Substitutions in a minibinder against a Bacteroidota SocA-like Panacea domain protein

Target, an antitoxin SocA-like Panacea domain-containing protein from Bacteroidota: MQSGEIYTKNQIDKLGNALIYLCEKMQSVGEPVSKTHLLKLVFIIEEIAVKKYGIPFFDLRFDVWKLGPVSKDLFVELSEEPDLLAPYITRQVVNGNVYIQAKKEFSDDEFNDKEVELLEEISKRFLYCTANELINFTHRSDSIWYRTALKNDVLHLLEKGQMTTTNIEIPLHEIIEDDEEKLALYRNHKEFIAFSKSLKS

Starting design, a 75-residue minibinder: SRQERRIKYLKRRFAAAKEFYELYTGESTFDEYFSLDDDANFTARPFNTPYAPLLDFFKRYMELKVKYVDSEDNN

In silico complex, binder last:
């Protein structure tokens, strides 16, 4: 993986099947599935999961980019021939446009009922949004993207187009910084994830 | 069904915890300390071993996953 990040089999299966779900939902209403749509929806799911449950959905790292939050590893997987996600999705080029398609049917093996319901809720809420509308949603002044860009003194550079990408990680725990119970759950979860990744190294 | 999904989810988390513990320690003793029955009821038994901090870690992992799937939504 480009970032050197280690992904568990369960983590990849969960991400892959979430992408399958989103692709199938968008395709069922005649919407094309672009890289940008998937990148933004994955972040929106993660943000809402942390806010609602205190526990990340994907455990992905997101960085501050001009066009909103981006997981670099997912960006690479969707921009080139997929490697880790190859069993789940494929790229098609049609008249110079790149689209993402599901390779198999959705499996809920890595999901509980809350997570399946969140996928349905997010797809219904954002199903007809354009990529630009999703970007604008992530840019709202009360978003964690906006706060992070402002706090790191890069917001003005991003808005002027003087900077398009950064290596500044979005601190998802700040979404729930006022909720001690959710913060405790978040930190315990992150510790377990870090531990399980250390066994693979 | 939702009940079947809950059971399958928790069984997969239990199997993952067991695999990590037994790989890390080289022991086949996870089931002496933890069980998940056919209805996904998690039980932890007392343990007093050099690996107790790690067992506490996996105890909390399973407790977190049960709490997560069983908690009330959106309060």
């Amino acid at each position: 993986m480009q970032s050197g990040e280690i992904y568990t089999k369960n983590q990849i299966d969960k991400l892959g099947n979430a992408l399958i779900y989103l692709c199938e939902k968008m395709q069922s209403v005649g919407e094309p599935v672009s890289k940008t749509h998937l990148l933004k929806l994955v972040f929106i799911i993660e943000e809402i999961a942390v806010k609602k449950y205190g526990i990340p959905f994907f455990d992905l790292r997101f960085d501050v980019w001009k066009l909103g939050p981006v997981s670099k590893d997912l960006f690479v997987e969707l921009s080139e021939e997929p490697d880790l996600l190859a069993p789940y999705i494929t790229r098609q080029v049609v008249n110079g446009n790149v689209y993402i398609q599901a390779k198999k049917e959705f499996s809920d093996d890595e999901f509980n009922d809350k997570e399946v319901e969140l996928l349905e809720e997010i797809s219904k809420r954002f199903l007809y949004c354009t990529a630009n509308e999703l970007i604008n949603f992530t840019h709202r002044s009360d978003s964690i993207w906006y706060r992070t860009a402002l706090k790191n003194d890069v917001l003005h550079l991003l808005e002027k187009g003087q900077m398009t990408t950064t290596n500044i990680e979005i601190p998802l725990h700040e979404i729930i910084e006022d909720d001690e119970e959710k913060l405790a759950l978040y930190r315990n979860h992150k510790e377990f994830i870090a531990f399980s990744k250390s066994l693979k190294s | 069904s939702r009940q079947e999904r809950r059971i399958k989810y928790l069984k997969r988390r239990f199997a993952a915890a067991k695999e990590f513990y037994e790989l890390y320690t080289g022991e086949s003793t996870f089931d002496e300390y933890f069980s998940l029955d056919d209805d996904a009821n998690f039980t932890a038994r007392p343990f007093n071993t050099p690996y107790a901090p790690l067992l506490d870690f996996f105890k909390r992992y399973m407790e977190l996953k049960v709490k997560y799937v069983d908690s009330e939504d959106n309060n």

The site on the target had two main parts. One was a largely acidic stretch from D108 to E117, running from a loop into a helix, with Y53 and I55 nearby. The other was a helical surface from E181 to K200, which carried the hydrophobic residues L185, F192, F195 and L199. The binder lay across both with two helices.

All structures and outcomes here were computed, and none came from an experiment. Each round made one or more substitutions in the best design so far, called the reference, and was compared with it.

1. F to W at position 58 of the binder was predicted to be deleterious. In the reference, this helix 2 residue rested against target F192, whereas the variant could not be placed on the target with confidence. The larger indole ring may have been too bulky for the space beside F192. The starting design remained the reference.

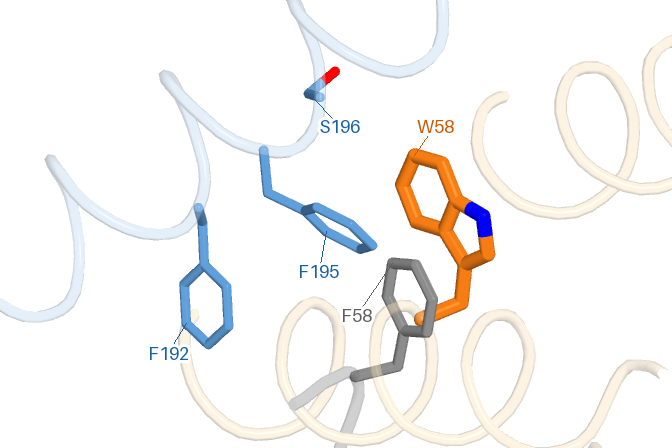
F to W at binder position 58, with the old side chain in gray, the new one in orange and target F192, F195 and S196 in blue. The close-ups each come from a single predicted structure, whose polar contacts are dashed; the discussion ignores those that don't recur across predictions.

2. R to H at positions 2 and 5, V to D at position 69 and S to W at position 71 together reduced predicted binding. On helix 1, binder R2 had formed a salt bridge with target E117, and R5 with D108 and D113. Binder V69 had touched target N112, and S71 had made a backbone hydrogen bond to target K114. No reliable complex was obtained. Histidine is shorter than arginine and mostly uncharged, so lost charge pairing was a plausible cause, although no substitution was tested alone.

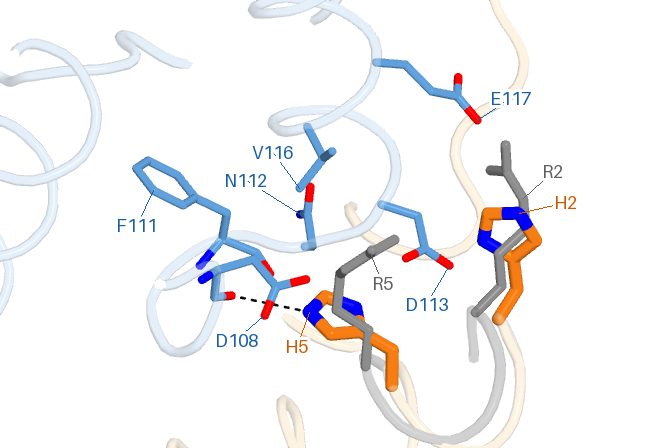
R to H at binder positions 2 and 5, with target D108, F111, N112, D113, V116 and E117.

3. Y to F at position 9, F to Q at position 58, L to A at position 64 and D to N at position 73 made the modelled interaction much weaker. Binder Y9 had lain along target E110, F111 and N112, F58 against F192, and L64 against L185 and H189, while D73 had only grazed the target. The variant had no dependable pose. A polar glutamine and a small alanine probably removed hydrophobic packing from helix 2, but the missing tyrosine hydroxyl could also have mattered.

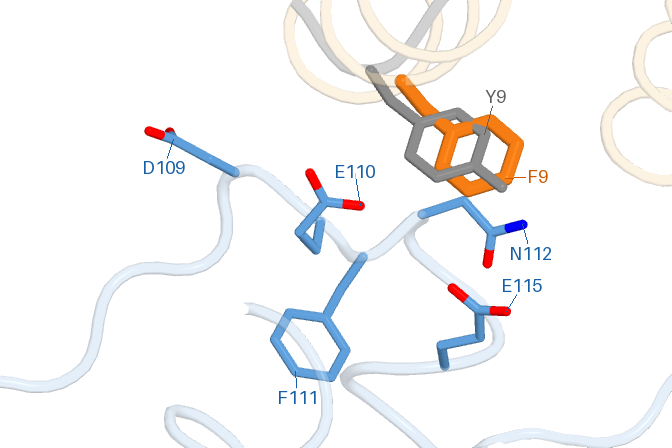
Y to F at binder position 9, with target D109 to N112 and E115.

4. R to Q at position 5, F to I at position 58, R to L at position 60 and V to D at position 69 gave a design that was far inferior by the score. Its placement was uncertain, leaving only the old contacts as a guide. Glutamine could not replace the salt bridges from binder R5 to target D108 and D113, and aspartate at 69 brought negative charge toward an already acidic region. Binder F58 had packed against target F192, and R60 had scarcely reached N188. The four effects could not be separated.

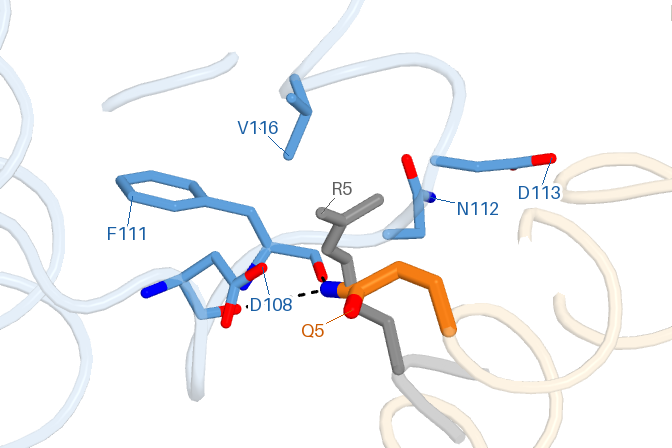
R to Q at binder position 5, with target D108, F111, N112, D113 and V116.

5. N to W at position 74 was predicted to be neutral. This residue, in the binder's terminal loop, went from brushing target K52 to lying against K182 and L185. Elsewhere, binder F20 gained contact with target F195, while Y9 lost its packing with E110 and Y68 with E115. These gains and losses may have cancelled, and the substitution was not kept.

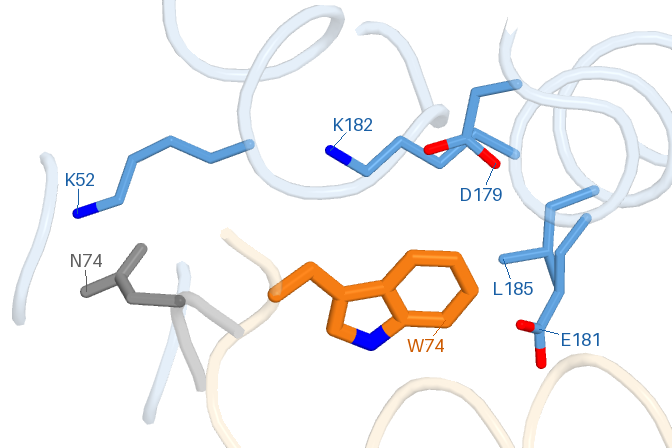
N to W at binder position 74, with target K52, D179, E181, K182 and L185.

6. With R to K at position 12, Y to R at position 61, K to T at position 67 and V to A at position 69, predicted binding was greatly reduced. Binder R12 had formed a hydrogen bond to the backbone of target D109 and a salt bridge with E110. Binder Y61 had covered target F192, K67 had paired with E181, and V69 had met N112. No convincing bound arrangement emerged. A charge beside the F192 ring and the loss of the E181 pairing were both possible causes.

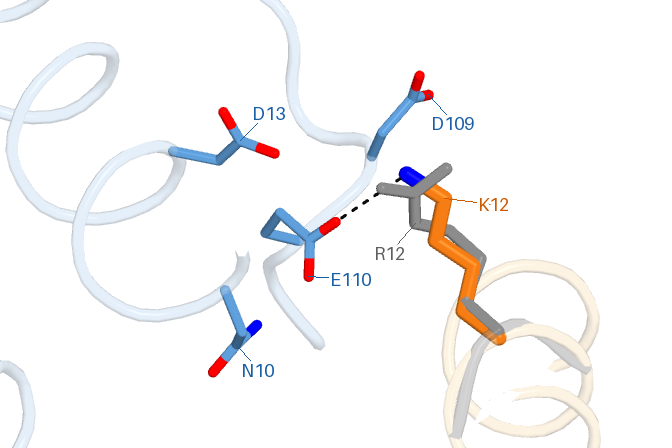
R to K at binder position 12, with target N10, D13, D109 and E110.

7. Y to E at position 9 was predicted to be strongly deleterious. The tyrosine had packed along the target loop at E110, F111 and N112, and the variant could not be positioned reliably. Glutamate presumably gave up the ring's packing, and its charge may also have been repelled by the acidic loop.

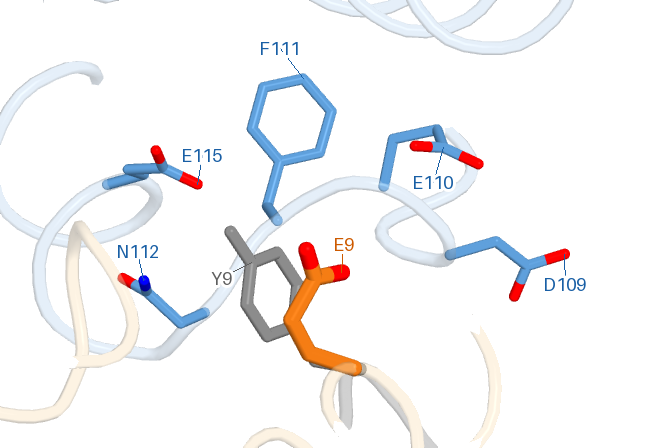
Y to E at binder position 9, with the variant laid onto the earlier design's pose beside target D109 to N112 and E115.

8. Y to E at position 68 made the modelled interaction weaker. Near the end of helix 2, binder Y68 had sat among target Y53, I55, N112, K114 and E115, with a hydrogen bond to E115. The variant gave no trustworthy complex. Glutamate probably filled this space poorly and set a like charge next to E115.

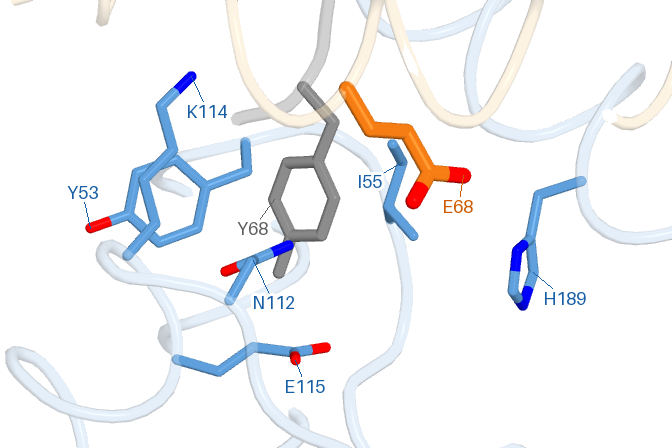
Y to E at binder position 68, with target Y53, I55, N112, K114, E115 and H189.

9. Y to L at position 9 was far inferior by the score. As in round 7, the tyrosine's contacts with target E110 to N112 gave way to an uncertain pose. Leucine is uncharged, so repulsion could not explain both results. The loop seemed to need something more specific than hydrophobicity, perhaps tyrosine's flat ring, reach or hydroxyl.

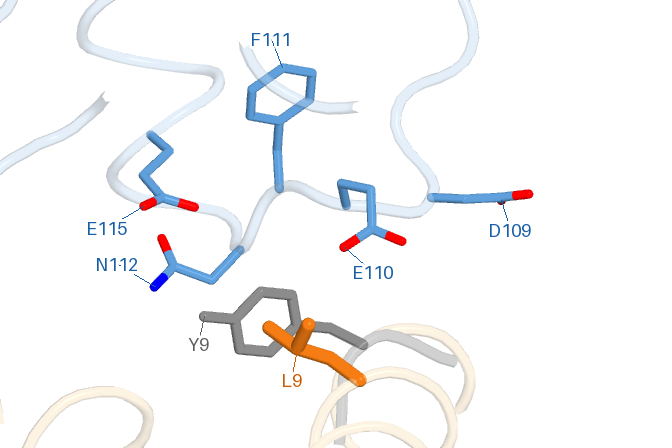
Y to L at binder position 9, with target D109 to N112 and E115.

10. F to D at position 57 reduced predicted binding. On helix 2, binder F57 had contacted target E191, F192 and F195, and the variant had no well-defined placement. A short, charged aspartate was probably a poor partner for two aromatic rings and a glutamate. The reference was still the starting design.

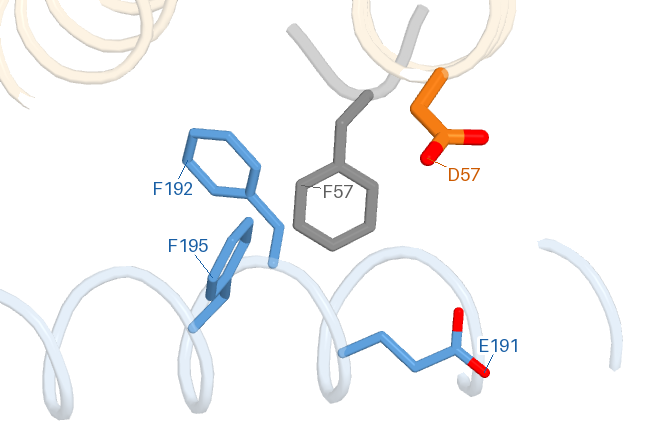
F to D at binder position 57, with target E191, F192 and F195.

11. F to L at position 58 was predicted to be beneficial. Leucine kept the contact with target F192. Elsewhere, binder F20 reached target F195, L23 reached K200 and D73 formed a salt bridge with K114, although Y68 lost its packing with E115. Taken with round 1, this suggested that a smaller hydrophobic side chain let the helices settle better. Glutamine and isoleucine had been tried only alongside other substitutions, so they said little about this position. L58 was carried forward.

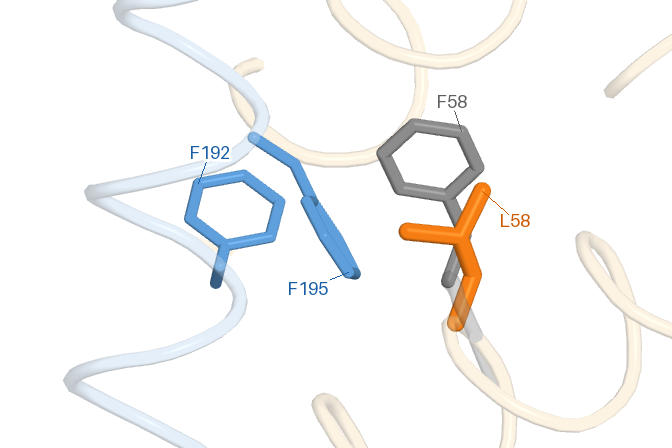
F to L at binder position 58, with target F192 and F195.

12. L to K at position 23 was inferior to the new reference by the score. On helix 1, the leucine had leaned on target L199 and K200, whereas the lysine touched S201 instead. The likely cost was lost hydrophobic contact, possibly with repulsion from K200. L23 was retained.

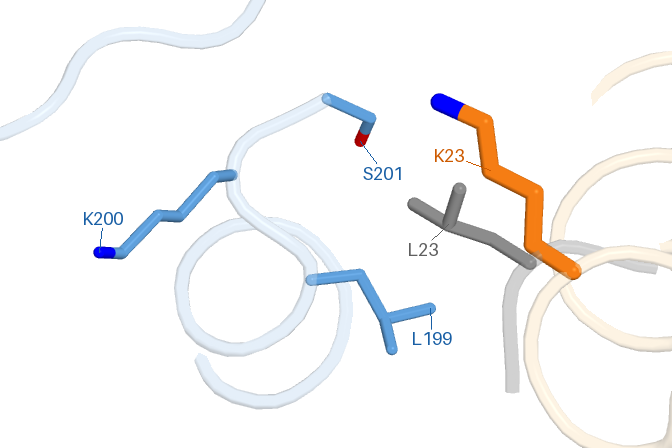
L to K at binder position 23, with target L199, K200 and S201.

13. F to V at position 20 made the modelled interaction much stronger. From helix 1, valine touched the same target residues as phenylalanine had: F192, F195, S196 and L199. Binder L54 gained packing with target F195, and Y68 gained packing with E115 and a backbone hydrogen bond to K114, while the D73 salt bridge disappeared. The unchanged local partners did not explain so large an effect, though a compact side chain may have eased crowding. V20 joined L58 in the reference.

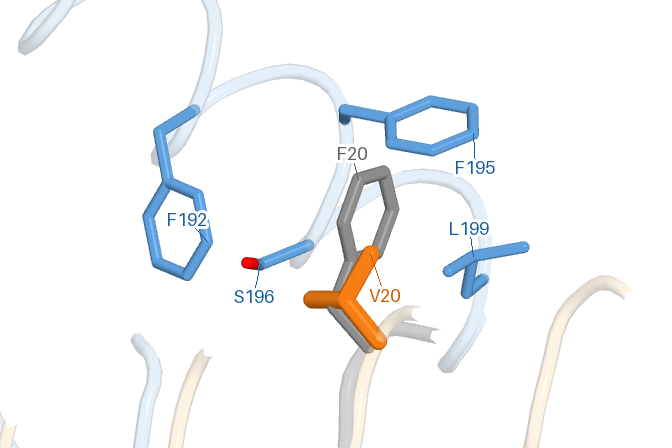
F to V at binder position 20, with target F192, F195, S196 and L199.

14. R to L at position 13, A to V at position 17, R to Q at position 60 and Y to V at position 61 together improved predicted binding. Binder position 13 traded a salt bridge with target E110 for a marginal contact with F192. V17 packed against that ring, which alanine had hardly reached, and V61 kept contact with it. Binder Q60 packed against target N188 and formed a hydrogen bond to it. Binder K65 gained contacts with target I55 and H189, and Y68 a hydrogen bond to N112, while R5, K8 and Y9 lost some contact with the acidic loop. A closer fit around F192 and N188 may have outweighed the losses, but no single substitution could be credited. All four were carried forward.

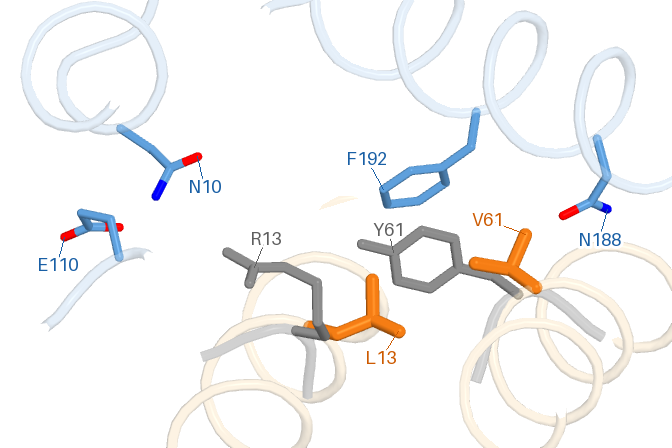
Y to V at binder position 61 and R to L at position 13, with target N10, E110, N188 and F192.

15. F to L at position 57 was predicted to be strongly deleterious. The phenylalanine had touched target E191 and F192, but leucine reached only E191. Binder A16 also lost contact with F192, and R2 lost a salt bridge with target D113. Together with round 10, this suggested that position 57 needed an aromatic ring to reach F192, unlike its neighbour at 58. F57 was retained.

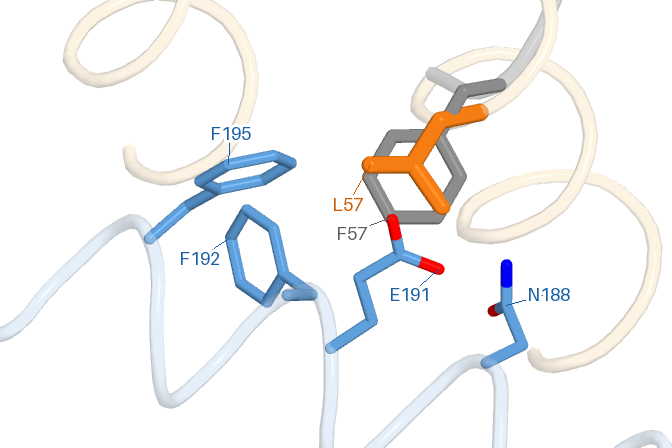
F to L at binder position 57, with target N188, E191, F192 and F195.

The best design was that of round 14, which differed from the start by L13, V17, V20, L58, Q60 and V61. It was far superior to the start by the score, and its interface was predicted with confidence.

Final design: SRQERRIKYLKRLFAAVKEVYELYTGESTFDEYFSLDDDANFTARPFNTPYAPLLDFLKQVMELKVKYVDSEDNN

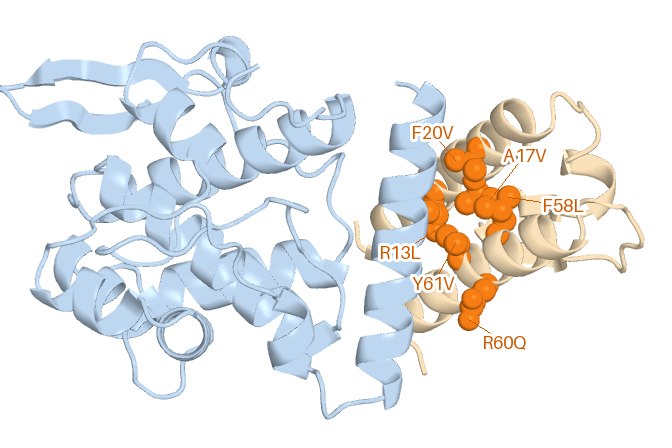
The whole final complex, with the target in pale blue, the binder in pale orange and the side chains that differ from the start as orange spheres.

Against target F192, F195 and L199, the predictions favored compact hydrophobic side chains at binder positions 20 and 58, an aromatic ring at 57 and leucine at 23. Valines at 17 and 61, leucine at 13 and a glutamine at 60 facing target N188 were favored as a group. Along the acidic stretch, the preferred designs kept tyrosines at 9 and 68 and positive charges at 2, 5, 8 and 12, although those charges were never tested singly. Binder L64, K65 and K67 completed the interface around target L185, H189 and E181. The predictions argued against acidic residues at 9, 57 and 68, leucine in place of the rings at 9 and 57, lysine at 23, and bulky aromatic side chains at 20 and 58.